Biochemist: The target is a YlbF family regulator from Eubacteriales: MRKMDKIRQCTENLKRAVQECEAYKGFQKARKELEAYPELREKVMAFRKRNYEIQNLKEEADVYAEMARLEEEYHEIRKNQIISDYLQNELALCCIMQRINLSLVEILDLDIGDFQDIIKW

The starting binder is a nanobody: EVQLVESGGGLVQPGRSLTLSCAASGMTAFFFIYGWYRQAPGKQRELVAAILGDGLYYADSVKGRFTISRDNAKNSIYLQMNSLRPEDTALYYCARQFPGLNPNKIAVWGQGTQVTVSS

Predicted structure:
Amino acid sequence: MRKMDKIRQCTENLKRAVQECEAYKGFQKARKELEAYPELREKVMAFRKRNYEIQNLKEEADVYAEMARLEEEYHEIRKNQIISDYLQNELALCCIMQRINLSLVEILDLDIGDFQDIIKW
Amino acid sequence: EVQLVESGGGLVQPGRSLTLSCAASGMTAFFFIYGWYRQAPGKQRELVAAILGDGLYYADSVKGRFTISRDNAKNSIYLQMNSLRPEDTALYYCARQFPGLNPNKIAVWGQGTQVTVSS
């Protein structure tokens, strides 16, 4: 089997393994339940948009106040069990995806690490 | 220019406890995913625990024994490790990841702190 065919086959196997894990299944159930309630889904999406915007702001004095308000908003929306389940399952799946990314990046870091001093030239 | 500095590692006997600390610089520590990872010699780095807001995640091997927590005032993340076992021996890293399922930024890593559990 050609080298590219092996990489493709292993990639498909990894995708299937992720889809069969409890974190993925839990996230899919929580997402479908959230989608049945558009007003809750809108709250989650609005919170995420605000979180993204605030974390990309320049360093200014009012940024700390905005972060405090974001924390209050987070605690309020998580009182709803459907939102809480969604966010918890999303965290779990994100952790699994990060583990996969780490394994792949570690291979590249080992191959590139010996040349970092040369690259600074 | 966020930096993570781990501390609190050491040599301990099985059954004892340790608390690891991760000091994060900057105001951006608040709503990132902070994770504790560990790497034993000859093994891949594995996720131990993670925190985002009130959300918590634990690997099955440490559930009930380890607790991750956050102190926003000190910009610090902690890992309380109870009932330590020899298989918990590893270099422990703190890491930061932007939240969401479509990450566009690489994790920021600390230098690691060694935990050795030996009878």

Where do they meet?

Structural biologist: The structures here are computed, as are the binding changes, which reflect a model's assessment of each interface, not a measurement. Numbering is sequential along each chain, with no antibody scheme. CDR1 lies against target F47, L70, E71 and Y74, CDR2 reaches target Y74, Q88 and L91, and CDR3 meets target Q55 and a patch around L93. The framework covers target C95 and L102.

Biochemist: What do F31W and P99G do?

Structural biologist: Binder F31 rests on target F47, L70, E71 and Y74, with a backbone hydrogen bond to Q55, while P99 grazes target N51. Predicted affinity is essentially unchanged, so the start remains the current lead. W31 trades target E71 and Q55 for N51, M67 and L87, and the G99 backbone bonds to target N51 and Q55. Gains and losses may cancel.

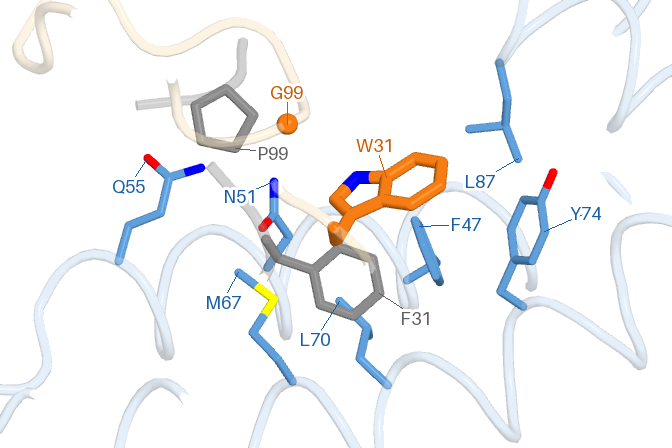
F31W and P99G near target F47, N51, Q55 and Y74, with old side chains gray, new ones orange and target residues blue. Only one of the repeated predictions is pictured each time, with dashes for its possible hydrogen bonds; some don't hold up in repeat predictions, and the text doesn't count them.

Biochemist: And G53R, D54S and L101F?

Structural biologist: Binder G53 skims target Y74, D54 hydrogen-bonds to target Y74 and H75, and L101 nestles among target F27, E90, L93 and C94. The changes are predicted to diminish binding sharply. No reliable pose emerges, so crowding and lost hydrogen bonds are only possibilities.

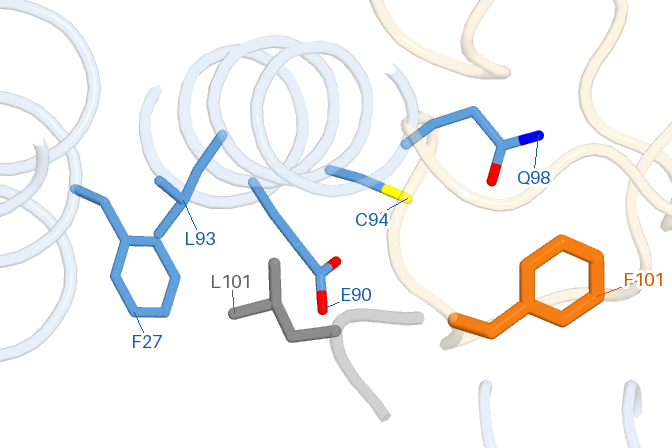
L101F laid onto the earlier design's pose, beside target F27, E90, L93 and C94.

Biochemist: How about M27L with Y57R?

Structural biologist: Binder M27 touches target V63, and Y57 lies across target L91, A92 and C95. Predicted affinity decreases. The new contacts are uncertain, though charged arginine may be a poor replacement for a ring on that nonpolar patch.

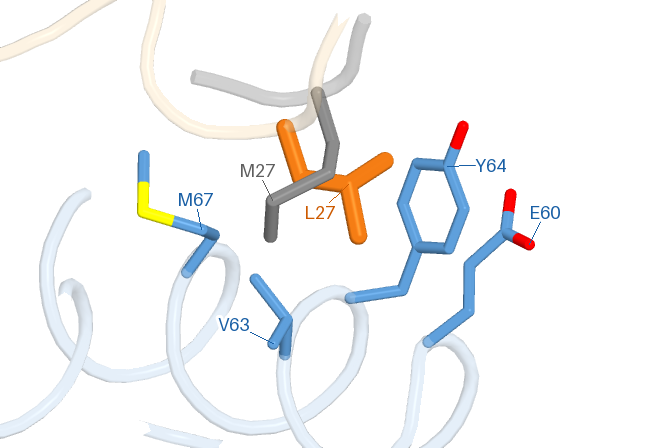
M27L near target V63, Y64 and M67.

Biochemist: What happens with F32Y, D54W and Q97W?

Structural biologist: Binder F32 contacts target Q55, D54 engages target Y74 and H75, and Q97 meets target Q98. This set is expected to reduce affinity. All three side chains grow, which might crowd the interface, but there is no dependable pose to confirm it.

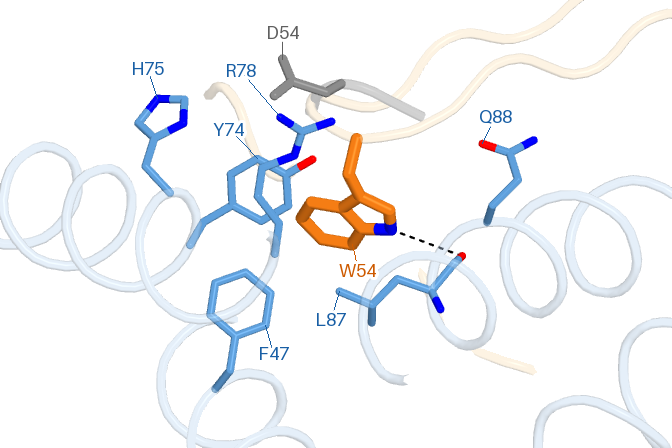
D54W near target Y74, H75 and R78.

Biochemist: And F30D with F31I?

Structural biologist: Binder F30 leans on target E71, beside F31 in its largely hydrophobic patch. Predicted affinity holds about level, and the current lead stays. I31 keeps the packing against target F47, L70, E71 and Y74, so a ring seems dispensable there. D30 hydrogen-bonds to target H75 and, through its backbone, E71, but E71's nearby negative charge may offset that.

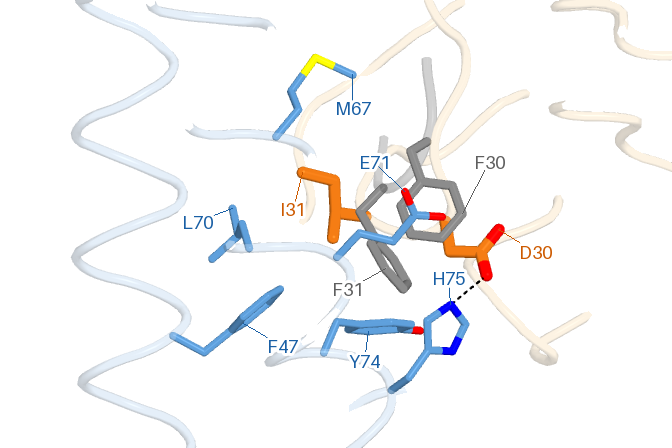
F31I and F30D near target F47, E71, Y74 and H75, with the old binder laid onto the new pose.

Biochemist: What about D54G and Q97E?

Structural biologist: Binder D54 bonds to target Y74 and H75, and Q97 rests against target Q98. Predicted affinity is much lower. The binder cannot be placed with confidence. Glycine removes the side chain and may loosen CDR2, though this design alone cannot separate the two changes.

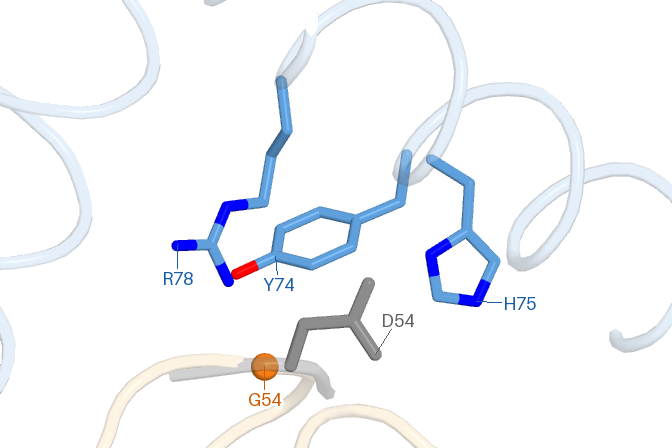
D54G near target Y74, H75 and R78.

Biochemist: Suppose F30D comes with F31L and L56I?

Structural biologist: Binder F30 touches target E71, F31 sits by target F47 and L70, and the L56 backbone bonds to target Q88. Predicted affinity hardly moves, so none is kept. I56 preserves that bond, as a backbone interaction plausibly would. L31 contacts target F47, N51 and L70, while D30 again combines a backbone bond to target E71 with possible repulsion.

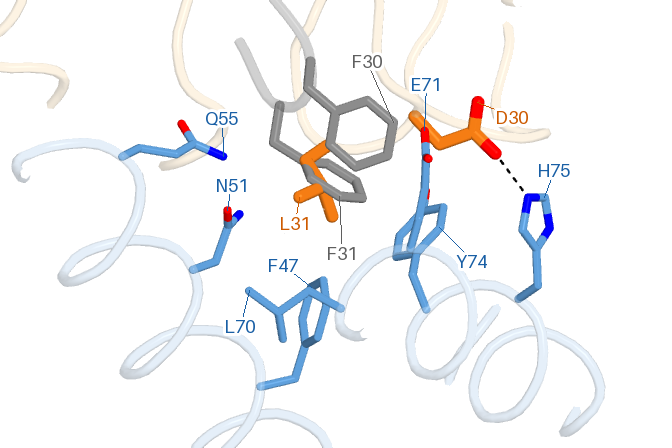
F31L and F30D near target F47, N51, L70 and E71.

Biochemist: And M27F with Q97E?

Structural biologist: Binder M27 meets target V63, and Q97 meets target Q98. Predicted affinity is about the same, leaving the current lead in place. The new ring adds target Y64, while E97 only brushes target Q98. Since Q97E is tolerated here, D54G becomes the likelier cause of the drop when those two are paired.

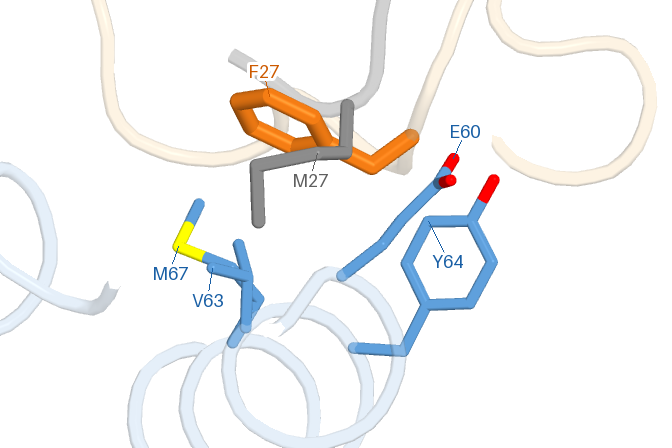
M27F near target V63 and Y64.

Biochemist: What do G55D and F98L do?

Structural biologist: Binder G55 has only glancing contact with target Y74, R78, Q88 and L91, and F98 rests on target Y52 and Q55. The pair is predicted to boost binding, and this design becomes the current lead. D55 forms a salt bridge with target R78 and lies against Q88 and L91, whereas L98 makes little contact. The charge pairing is the likelier explanation, although neither change appears alone.

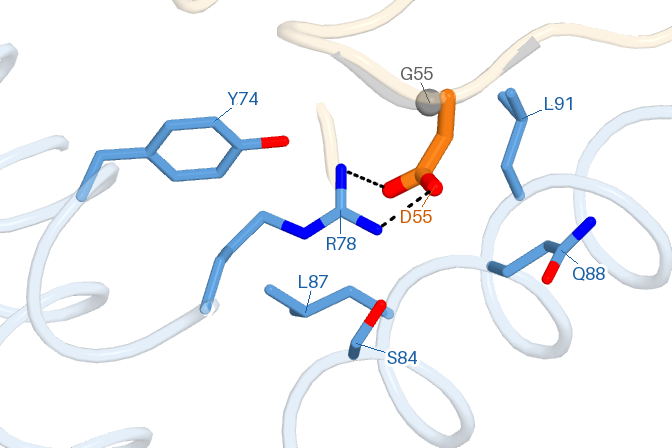
G55D near target R78, Q88 and L91.

Biochemist: On that background, what about F30D and K105R?

Structural biologist: Binder F30 now touches target E71 and Y74, and K105 grazes target W121. Predicted affinity increases, so both changes join the current lead. D30 bonds to target H75 and, through its backbone, E71, while R105 remains peripheral. Binder Y37 and N72 gain hydrogen bonds to target Q98 and E71, respectively. These polar contacts may help, but the earlier F30D combinations are neutral, so any benefit from it seems to depend on context.

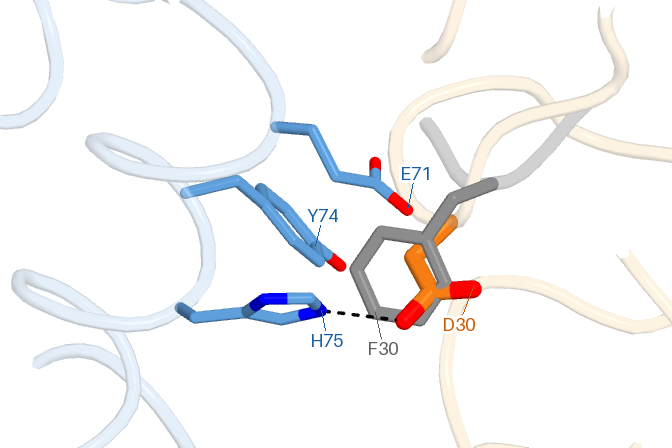
F30D near target E71, Y74 and H75, with the old binder laid onto the new pose.

Biochemist: How do M27F and F31I fare together?

Structural biologist: Here binder M27 contacts target Y64 and M67, and F31 contacts target F47, N51, M67, L70, E71 and Y74. Predicted affinity is lower. Both replacements keep those partners, and each has appeared in a neutral design. Binder N72 loses its bond to target E71, but the contacts offer no clear explanation.

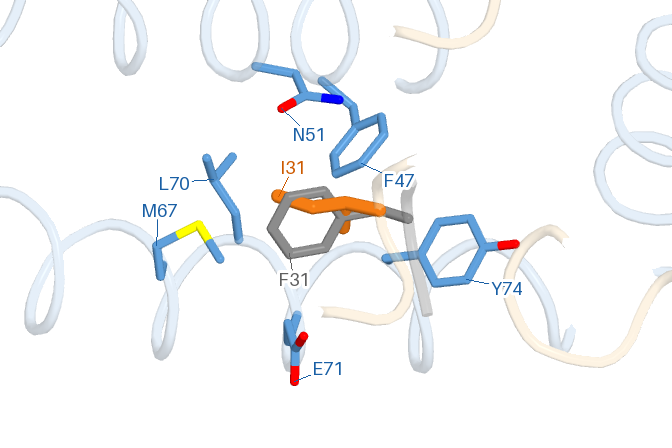
F31I near target F47, N51, L70 and Y74.

Biochemist: And A29S with A50R?

Structural biologist: Binder A29 scarcely reaches target M67 and E71, and A50 just skims target C95. These changes are expected to reduce affinity greatly. R50 hydrogen-bonds to target Q98 but sits near positively charged target R99. The binder shifts, and D30 loses its backbone bond to target E71. Arginine's bulk and charge could be responsible, though S29 may contribute.

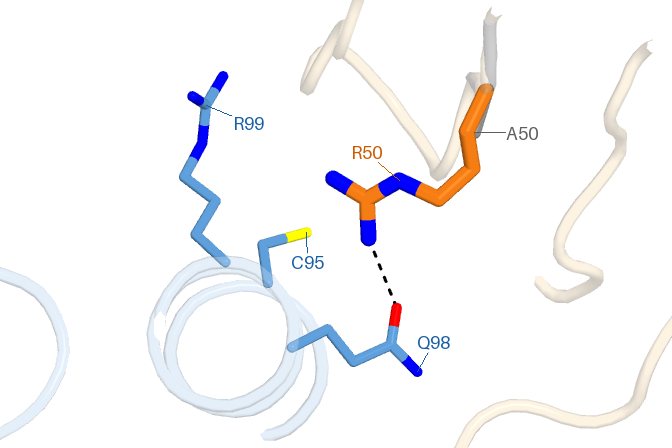
A50R near target C95, Q98 and R99, with the old binder laid onto the new pose.

Biochemist: What about D30N and D55P?

Structural biologist: Binder D30 bonds to target E71 and H75, and D55 pairs with target R78. Predicted affinity decreases steeply. N30 bonds to target E71 without the charge conflict but loses H75. P55 keeps target Q88 but cannot form a salt bridge. Binder D54 takes over target R78, apparently without compensating, and proline may also strain the loop.

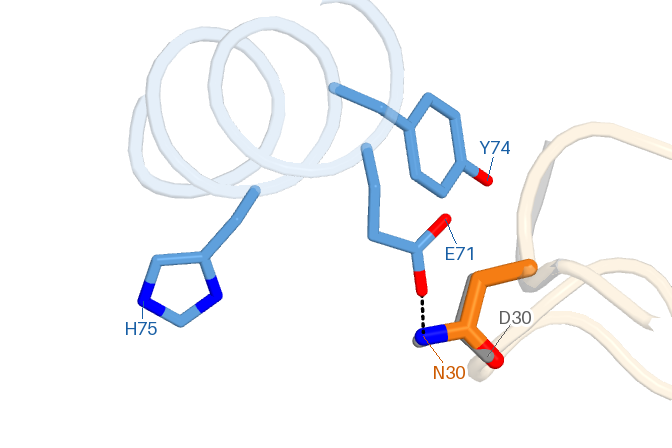
D30N near target E71, Y74 and H75.

Biochemist: What happens with A29F, F31W and I106S?

Structural biologist: Binder A29 grazes target M67 and E71, F31 occupies the patch around target L70, and I106 has no consistent partner. The trio is expected to enhance affinity and enters the current lead. F29 lies across target M67, A68 and E71. W31 exchanges target F47 for I54, hydrogen-bonds to the backbone of M67 and gains a backbone bond to E71. S106 only brushes target Q55. Broader aromatic packing may explain the gain, but F31W is neutral alongside P99G, so the credit belongs to the combination.

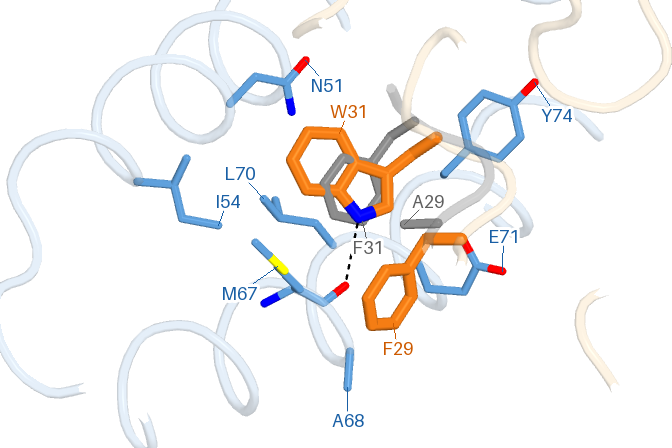
F31W and A29F near target I54, M67, A68 and E71.

Biochemist: And L52A with G100T?

Structural biologist: Binder L52 rests on target L91, while G100 lightly touches target R48, Y52, E90 and C94. Predicted affinity is far lower. A52 contacts target L91 and C95, and T100 bonds to target Q55 and Q98, but the pose moves. Binder F29 leaves target M67, and D30 loses its backbone bond to target E71. The new bonds may come at the expense of the overall fit.

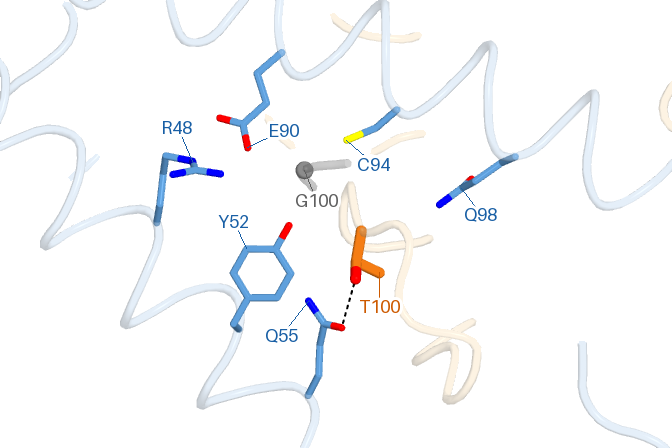
G100T near target Y52, Q55 and Q98.

Biochemist: How about D55V, L101R and N102I?

Structural biologist: Binder D55 pairs with target R78, L101 sits among target F27, E90, L93 and C94, and N102 touches target Y52. The changes are predicted to diminish binding severely. Without a trustworthy pose the cause is uncertain, but valine cannot keep the salt bridge, and arginine would bring charge into a mostly nonpolar patch.

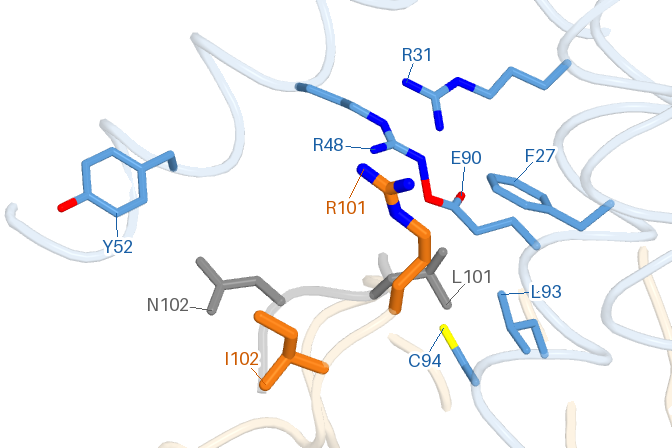
L101R and N102I near target F27, Y52, E90 and L93.

Biochemist: Which design comes out best overall?

Structural biologist: The one carrying A29F, F30D, F31W, G55D, F98L, K105R and I106S. Its interface is confidently modelled, and its predicted affinity is much higher than the start's.

Its sequence is: EVQLVESGGGLVQPGRSLTLSCAASGMTFDWFIYGWYRQAPGKQRELVAAILGDDLYYADSVKGRFTISRDNAKNSIYLQMNSLRPEDTALYYCARQLPGLNPNRSAVWGQGTQVTVSS

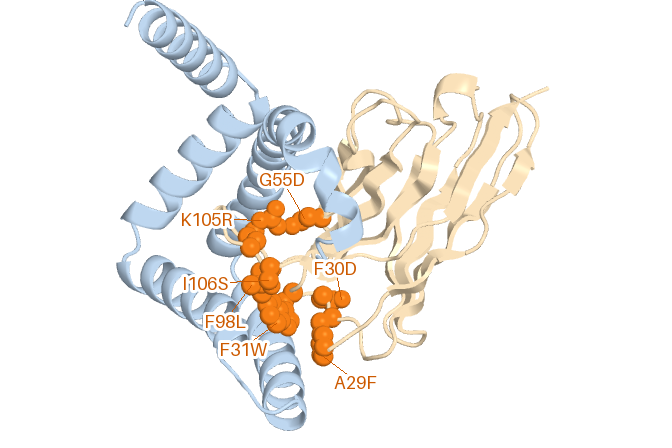
The whole final complex, with the target pale blue, the binder pale orange and side chains that differ from the start as orange spheres.

Biochemist: So what does this target want from a binder?

Structural biologist: The predictions favor hydrophobic CDR1 side chains against target M67, A68, L70 and Y74. The best combination has F29 and W31, though position 31 accepts smaller nonpolar residues in some settings. It also has aspartate at binder 55 facing target R78, and at 30 reaching target H75. Binder I33 and L52 cover target L91, L47 and Y57 cover target C95, and L101 fills the patch by target F27 and L93. Binder Y37 and R105 supply hydrogen bonds to target Q98.

The predictions disfavor designs with arginine at binder 50, 53, 57 or 101, proline or valine at 55, or a smaller residue at 52 combined with a larger one at 100. Every design replacing binder D54 also fares worse, although it is not a main contact in the best design. All these changes come in groups, so each preference at a single position is an inference.